The target is a VapC family toxin from a type II toxin-antitoxin system of the Bacteroidota/Chlorobiota group. Its site combines a largely hydrophobic helical face with neighbouring strands, loops and the C-terminal tail.

Target sequence: MVHVSFVTELELLGYPRITGQEDKLIRNFLNDCVVIDLNGQIKNKAVQFRRQYGLKLPDCIIAATACYLGIPIFSADTDFLPVKEIDLMAYKRS

Starting 83-residue minibinder: MNYKKIIKLIEELIKKVMNDPKNKEKYVKEFFEKIGGYSKKEKEEIVLIATAMMIEEMVASGSIEVADNLIEVHMLMKKLLAQ

Predicted complex (target, then binder):
Amino acid sequence: MVHVSFVTELELLGYPRITGQEDKLIRNFLNDCVVIDLNGQIKNKAVQFRRQYGLKLPDCIIAATACYLGIPIFSADTDFLPVKEIDLMAYKRS
Amino acid sequence: MNYKKIIKLIEELIKKVMNDPKNKEKYVKEFFEKIGGYSKKEKEEIVLIATAMMIEEMVASGSIEVADNLIEVHMLMKKLLAQ
């Protein structure tokens, strides 16, 4: 089961100049995922990650969500590399 | 499930499609052969991870052609998964 932070949902659906075909693919993908909203524990962890690692706020929330759930992050974003509390499954864009 | 291996297989698939889109169907079939030992539930998760990575590729490229090719790959994956 793939989990997605609500922040990722907003980033994908709000992508500038998104085409109709891209929108359909993204919505179908999100429908197959479990979208995780913000809660108090995720907020507290996001604040901790921002103070400790200096991540951008969206990345703090994404990392905090993964940490809260105890699941790995799949990301091409190298900003997550220093975050010791998460299990990063790093990949490279083509 | 070996996520590092799965990520590498997906990266290879995306690279092949990006470099040679006319053979995308061949590459998707080869990919499904490589993951043939996984259960249906595992294949569903693999396809979902691949879809996430392809969406990232589409967004990063900003190319309608890249998006069309990767959407076709996604549709082929869903078709093969349903079998």
């Amino acid at each position: 089961m793939v989990h997605v932070s609500f922040v990722t949902e907003l980033e994908l659906l709000g992508y500038p100049r998104i085409t109709g075909q891209e929108d359909k693919l993204i919505r179908n993908f999100l429908n197959d995922c479990v979208v995780i909203d913000l809660n108090g524990q995720i907020k507290n962890k996001a604040v901790q990650f921002r103070r400790q690692y200096g991540l951008k706020l969206p990345d703090c929330i994404i990392a905090a969500t993964a940490c809260y759930l105890g699941i790995p992050i799949f990301s091409a974003d190298t900003d997550f590399l220093p975050v010791k509390e998460i299990d990063l499954m790093a990949y490279k864009r083509s | 499930m070996n996520y590092k291996k799965i990520i590498k297989l997906i990266e290879e698939l995306i690279k092949k499609v990006m470099n040679d889109p006319k053979n995308k169907e061949k590459y998707v079939k080869e990919f499904f052969e490589k993951i043939g030992g996984y259960s249906k539930k595992e294949k569903e998760e693999i396809v979902l991870i691949a879809t996430a990575m392809m969406i990232e590729e589409m967004v990063a490229s900003g190319s309608i052609e890249v998006a069309d090719n990767l959407i076709e790959v996604h549709m082929l994956m869903k078709k093969l998964l349903a079998q």

All structures and binding outcomes here are computed, not measured. Each variant alters the binder, beginning from the best design so far, called the baseline.

## Variant 1: Asp68

Serine goes in place of Asp68, a helix 4 residue that grazes the target's Gln21. Versus the starting design, this variant is predicted to bind better. Ser68 brushes the target's Leu25, and the binder shifts, bringing its Ala52 against the target's Phe74. The benefit may come from this repositioning, since serine itself touches little. Ser68 is carried forward in the new baseline.

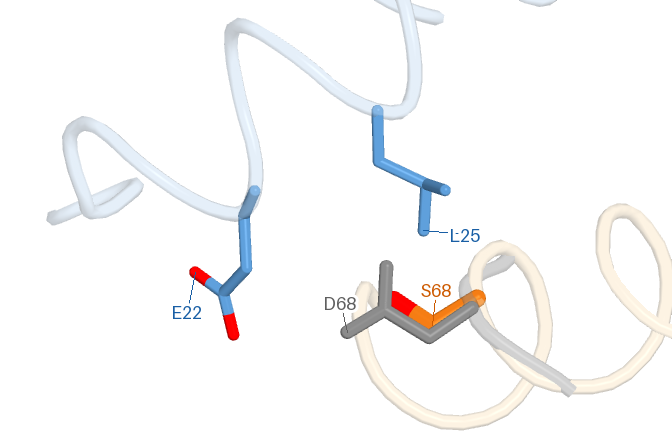
Serine (orange) in place of Asp68 (gray), with target Glu22 and Leu25 (blue) and the old binder overlaid on the new pose. Here and below, any dashes link polar atoms that lie close in one sampled model; some don't hold up in repeat predictions, and the text doesn't count them.

## Variant 2: Glu56 and Ile64

Alanine goes in place of Glu56 in helix 3, and glutamate in place of Ile64 in helix 4. Glu56 lightly touches the target's Phe74, Ser75, Tyr91 and Arg93, while Ile64 rests against the target's Tyr15, Glu22 and Ile26. The predicted consequence for complex formation is a large loss. In a shifted pose, Ala56 meets the target's Phe74 and Ala76, but Glu64 only skims the target's Thr19. Repulsion from the target's Glu22 is plausible, though neither substitution is isolated.

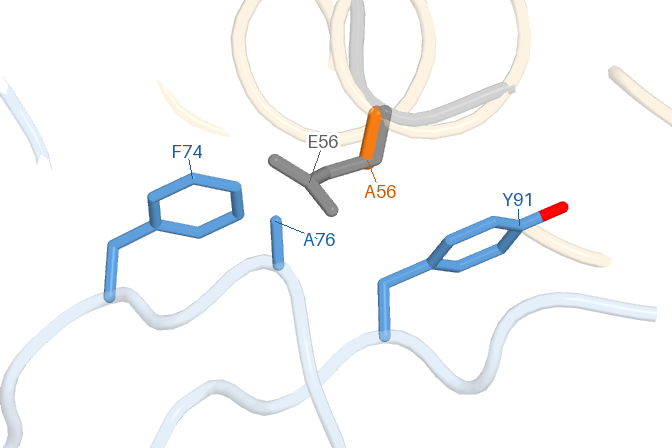
Alanine in place of Glu56, with target Phe74, Ala76 and Tyr91 and the old binder overlaid on the new pose.

## Variant 3: Ser63

Asparagine goes in place of Ser63, a loop residue in slight contact with the target's Tyr15. After this substitution, the binder is expected to bind far more loosely. Asn63 finds no stable partner, and the pose moves. The loop may need a small residue, although the contacts alone do not explain so large a drop.

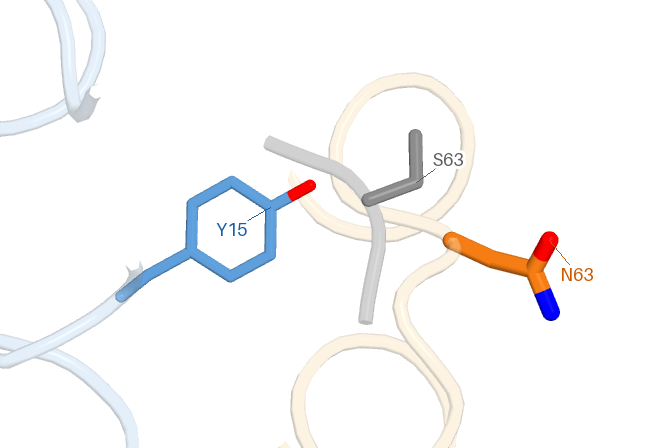
Asparagine in place of Ser63, with target Tyr15.

## Variant 4: Ile64

Proline goes in place of Ile64, which sits against the target's Tyr15, Glu22 and Ile26. This leaves predicted binding about as it is. Pro64 keeps the first two contacts and gives up the third. Proline is compact and often suits the beginning of a helix, which may explain the tolerance. The baseline retains isoleucine.

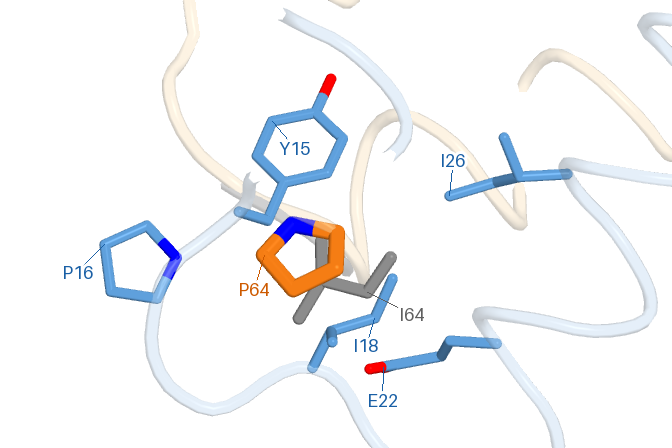
Proline in place of Ile64, with target Tyr15, Pro16, Ile18, Glu22 and Ile26.

## Variant 5: Ser63 and Met75

This variant has tyrosine in place of Ser63 and valine in place of Met75 in helix 4. The old residues graze the target's Tyr15 and Leu25, respectively. Computed binding moves sharply downward. Neither newcomer holds a steady contact, and the binder shifts. A bulkier residue at 63 is again a suspect, but valine, a poor helix former, could also contribute.

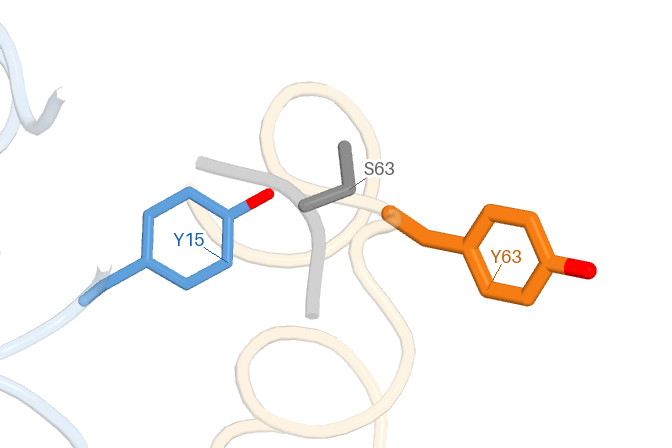
Tyrosine in place of Ser63, with target Tyr15.

## Variant 6: Ile71

Glycine goes in place of Ile71, which reaches from helix 4 to the target's Leu25, Ile26 and Phe29. Versus the baseline, the variant is predicted to bind far worse. Gly71 keeps only a faint contact with the target's Leu25. Removing the side chain probably uncovers this hydrophobic patch, and glycine may loosen the helix too.

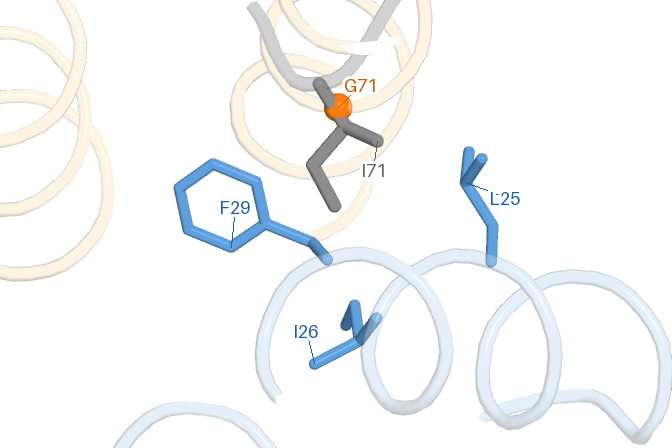
Glycine in place of Ile71, with target Leu25, Ile26 and Phe29.

## Variant 7: Ile64

Tyrosine goes in place of Ile64, the neighbour of the target's Tyr15, Glu22 and Ile26. For complex formation, the modelled result is a large loss. Tyr64 lies against the target's Tyr15 and Pro16, and the displaced binder loses helix 1 contacts with the target's tail. The ring seems too big for the space isoleucine occupies.

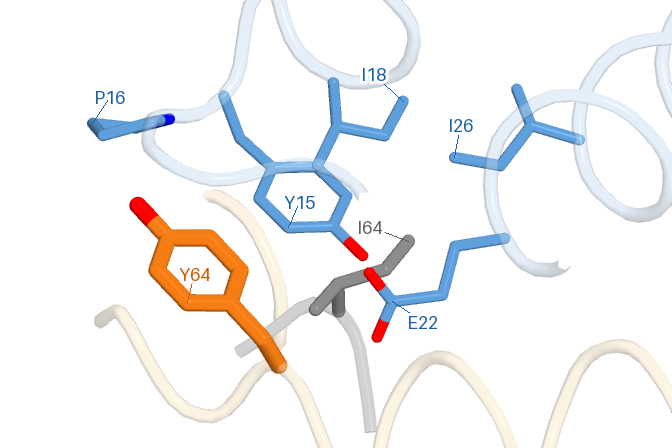
Tyrosine in place of Ile64, with target Tyr15, Pro16, Ile18, Glu22 and Ile26.

## Variant 8: Glu11 and Ala67

Valine goes in place of Glu11 in helix 1, and asparagine in place of Ala67 in helix 4. Glu11 touches the target's Tyr91 and hydrogen-bonds to the target's Lys92 backbone, while Ala67 contacts the target's Tyr15. After both substitutions, the binder is expected to bind much as before. Val11 still meets Tyr91, and Asn67 hydrogen-bonds to Tyr15, which loses its bond to the binder's Met58 backbone. These exchanges may roughly cancel, and neither substitution is kept.

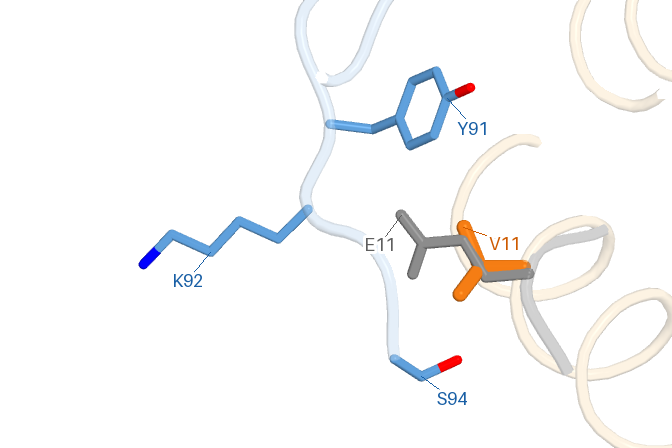
Valine in place of Glu11, with target Tyr91, Lys92 and Ser94.

## Variant 9: Ile64 and Ile71

Valine goes in place of Ile64, and serine in place of Ile71. Together the isoleucines cover the target's Tyr15, Glu22, Leu25, Ile26 and Phe29. The pair weakens predicted binding. In the altered pose, Val64 has no lasting contact and Ser71 lies against the target's Gln21. Reduced hydrophobic burial is the likely cost, but each substitution's share is unknown.

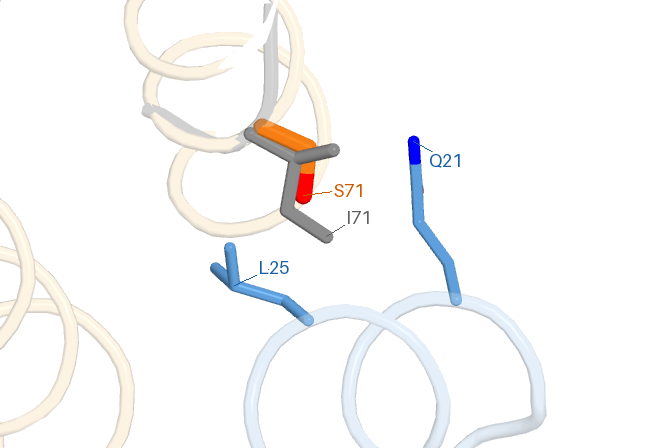
Serine in place of Ile71, with target Gln21 and Leu25 and the old binder overlaid on the new pose.

## Variant 10: Ile49

Proline goes in place of Ile49, a helix 3 residue resting on the target's Phe74. The direction of predicted binding is downward. Pro49 still reaches that ring, but the binder moves and its Glu11 loses the target's Tyr91 and Lys92. Lacking a backbone NH, proline probably distorts the helix here.

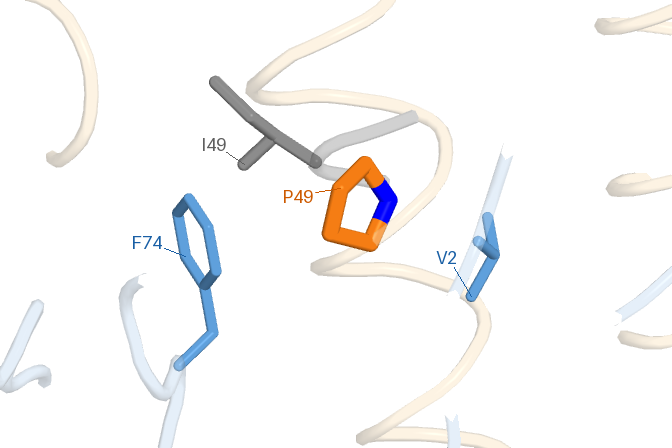
Proline in place of Ile49, with target Val2 and Phe74.

## Variant 11: Met75

Arginine goes in place of Met75, which just reaches the target's Leu25. Versus the baseline, the variant is predicted to bind about equally well. Arg75 makes no persistent contact and the other contacts hold, suggesting a peripheral position. Methionine stays.

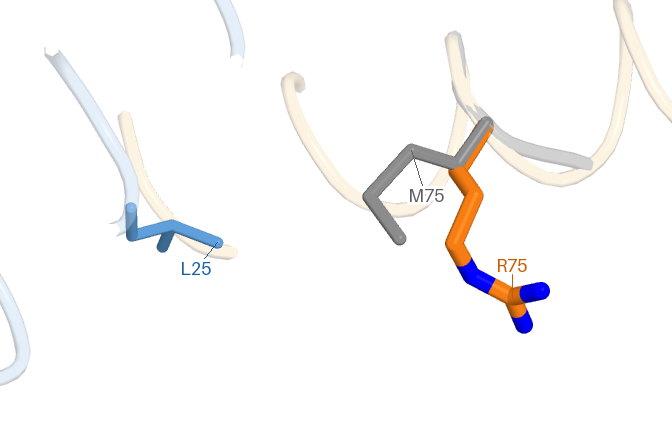
Arginine in place of Met75, with target Leu25.

## Variant 12: Ile64

Tryptophan goes in place of Ile64, against the target's Tyr15, Glu22 and Ile26. The computed consequence for the complex is a large loss. Trp64 keeps these partners and even hydrogen-bonds to Glu22, yet the pose shifts and the binder's Glu11 and Lys15 lose contacts with the target's tail. As with tyrosine, accommodating bulk here appears to cost contacts elsewhere.

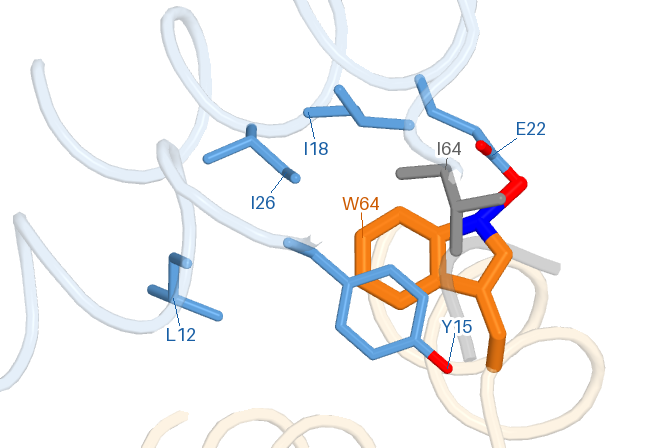
Tryptophan in place of Ile64, with target Leu12, Tyr15, Ile18, Glu22 and Ile26.

## Variant 13: Ile7 and Ile55

Valine goes in place of Ile7 in helix 1, and threonine in place of Ile55 in helix 3. The originals contact the target's Tyr91 and Phe29, respectively. After these substitutions, the binder is expected to bind roughly as before. Val7 keeps its partner, while Thr55 skims the target's Val4, Thr8, Leu12 and Phe29. New contacts, including binder Met53 against target Phe74, may compensate. The baseline is unchanged.

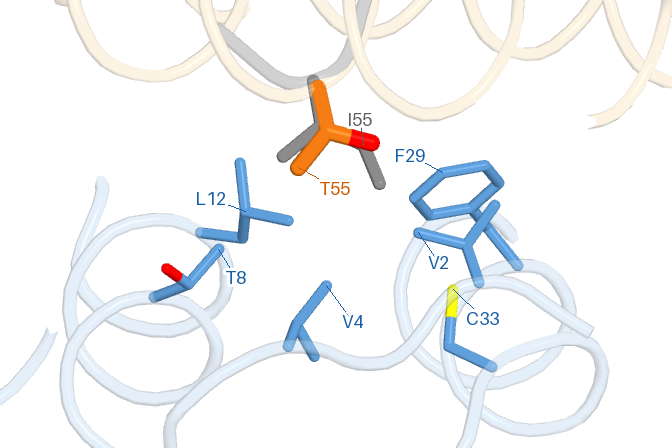
Threonine in place of Ile55, with target Val2, Val4, Thr8, Leu12, Phe29 and Cys33.

## Variant 14: Glu56 and Ile71

Tryptophan goes in place of both Glu56 and Ile71. The first brushes the target's Phe74, Ser75, Tyr91 and Arg93, and the second covers the target's Leu25, Ile26 and Phe29. The combination greatly weakens modelled binding. No reliable pose emerges, so there are no contacts to interpret, though either ring could crowd the interface.

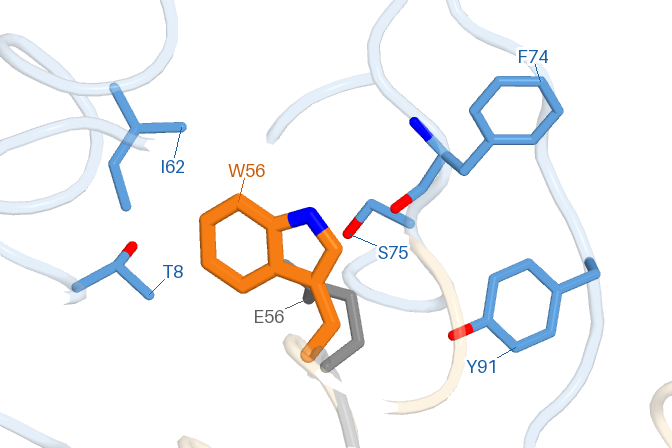
Tryptophan in place of Glu56, overlaid on the baseline pose, with target Thr8, Ile62, Phe74, Ser75 and Tyr91.

## Variant 15: Ile55

Tyrosine goes in place of Ile55, which leans on the target's Phe29. Predicted binding heads steeply downward, and the binder cannot be placed with confidence. Since the smaller threonine is tolerated in variant 13, a lack of room is the likely explanation.

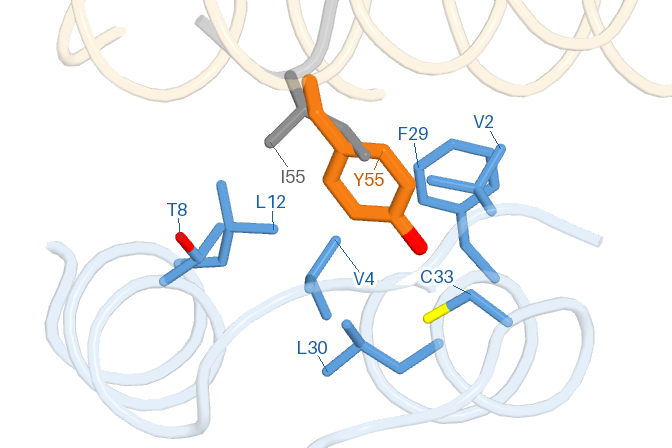
Tyrosine in place of Ile55, with target Val2, Val4, Thr8, Leu12, Phe29, Leu30 and Cys33.

## Variant 16: Glu57 and Ile64

Phenylalanine goes in place of Glu57 in helix 3, and proline in place of Ile64. Glu57 forms a salt bridge with the target's Arg93, and Ile64 touches the target's Tyr15, Glu22 and Ile26. Versus the baseline, this variant is predicted to bind better.

Phe57 lies against the target's Tyr91 and Arg93, while Pro64 retains the target's Tyr15 and Glu22. The binder's Lys15 also gains a hydrogen bond to the Arg93 backbone. Because proline alone is neutral in variant 4, phenylalanine probably drives the gain, though the two may cooperate. An aromatic ring can make broad contact with both tyrosine and arginine, plausibly outweighing the salt bridge. Both substitutions are kept.

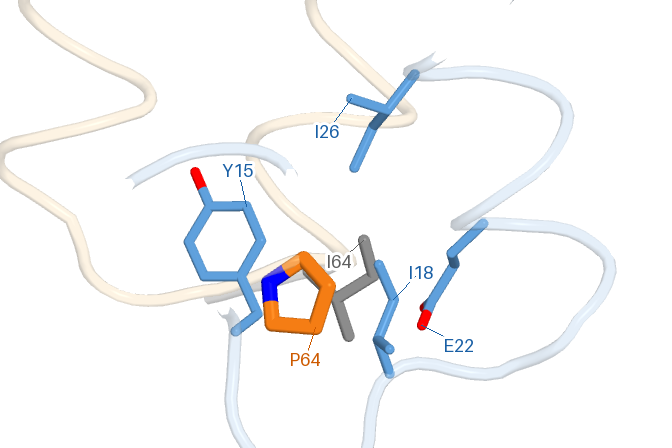
Proline in place of Ile64, with target Tyr15, Ile18, Glu22 and Ile26.

## What the predictions favor

The best design carries Phe57, Pro64 and Ser68. It is predicted to bind far better than the start, with a confidently modelled interface.

Final sequence: MNYKKIIKLIEELIKKVMNDPKNKEKYVKEFFEKIGGYSKKEKEEIVLIATAMMIEFMVASGSPEVASNLIEVHMLMKKLLAQ

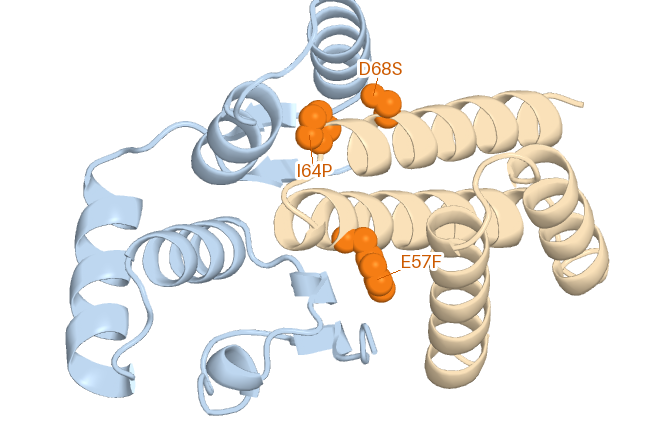
The final complex, with the target pale blue, the binder pale orange and the side chains that differ from the start as orange spheres.

The predictions favor a hydrophobic interface carried by binder helices 3 and 4. Ile49, Ala52 and Met53 gather around the target's Phe74, while Ile71 covers the target's Leu25, Ile26 and Phe29 and appears to need a substantial nonpolar side chain. The target's tail favors an aromatic residue at binder position 57, supported by polar contacts from the binder's Lys15 and Glu56.

Elsewhere on the binder, compact residues fare best: isoleucine or proline at 64, isoleucine or threonine at 55, and serine at 63 and 68. The predictions argue against large aromatics at 55 or 64, bigger residues at 63, glycine at 71 and proline at 49. They favor side chains that fit locally while preserving contact with the target's tail.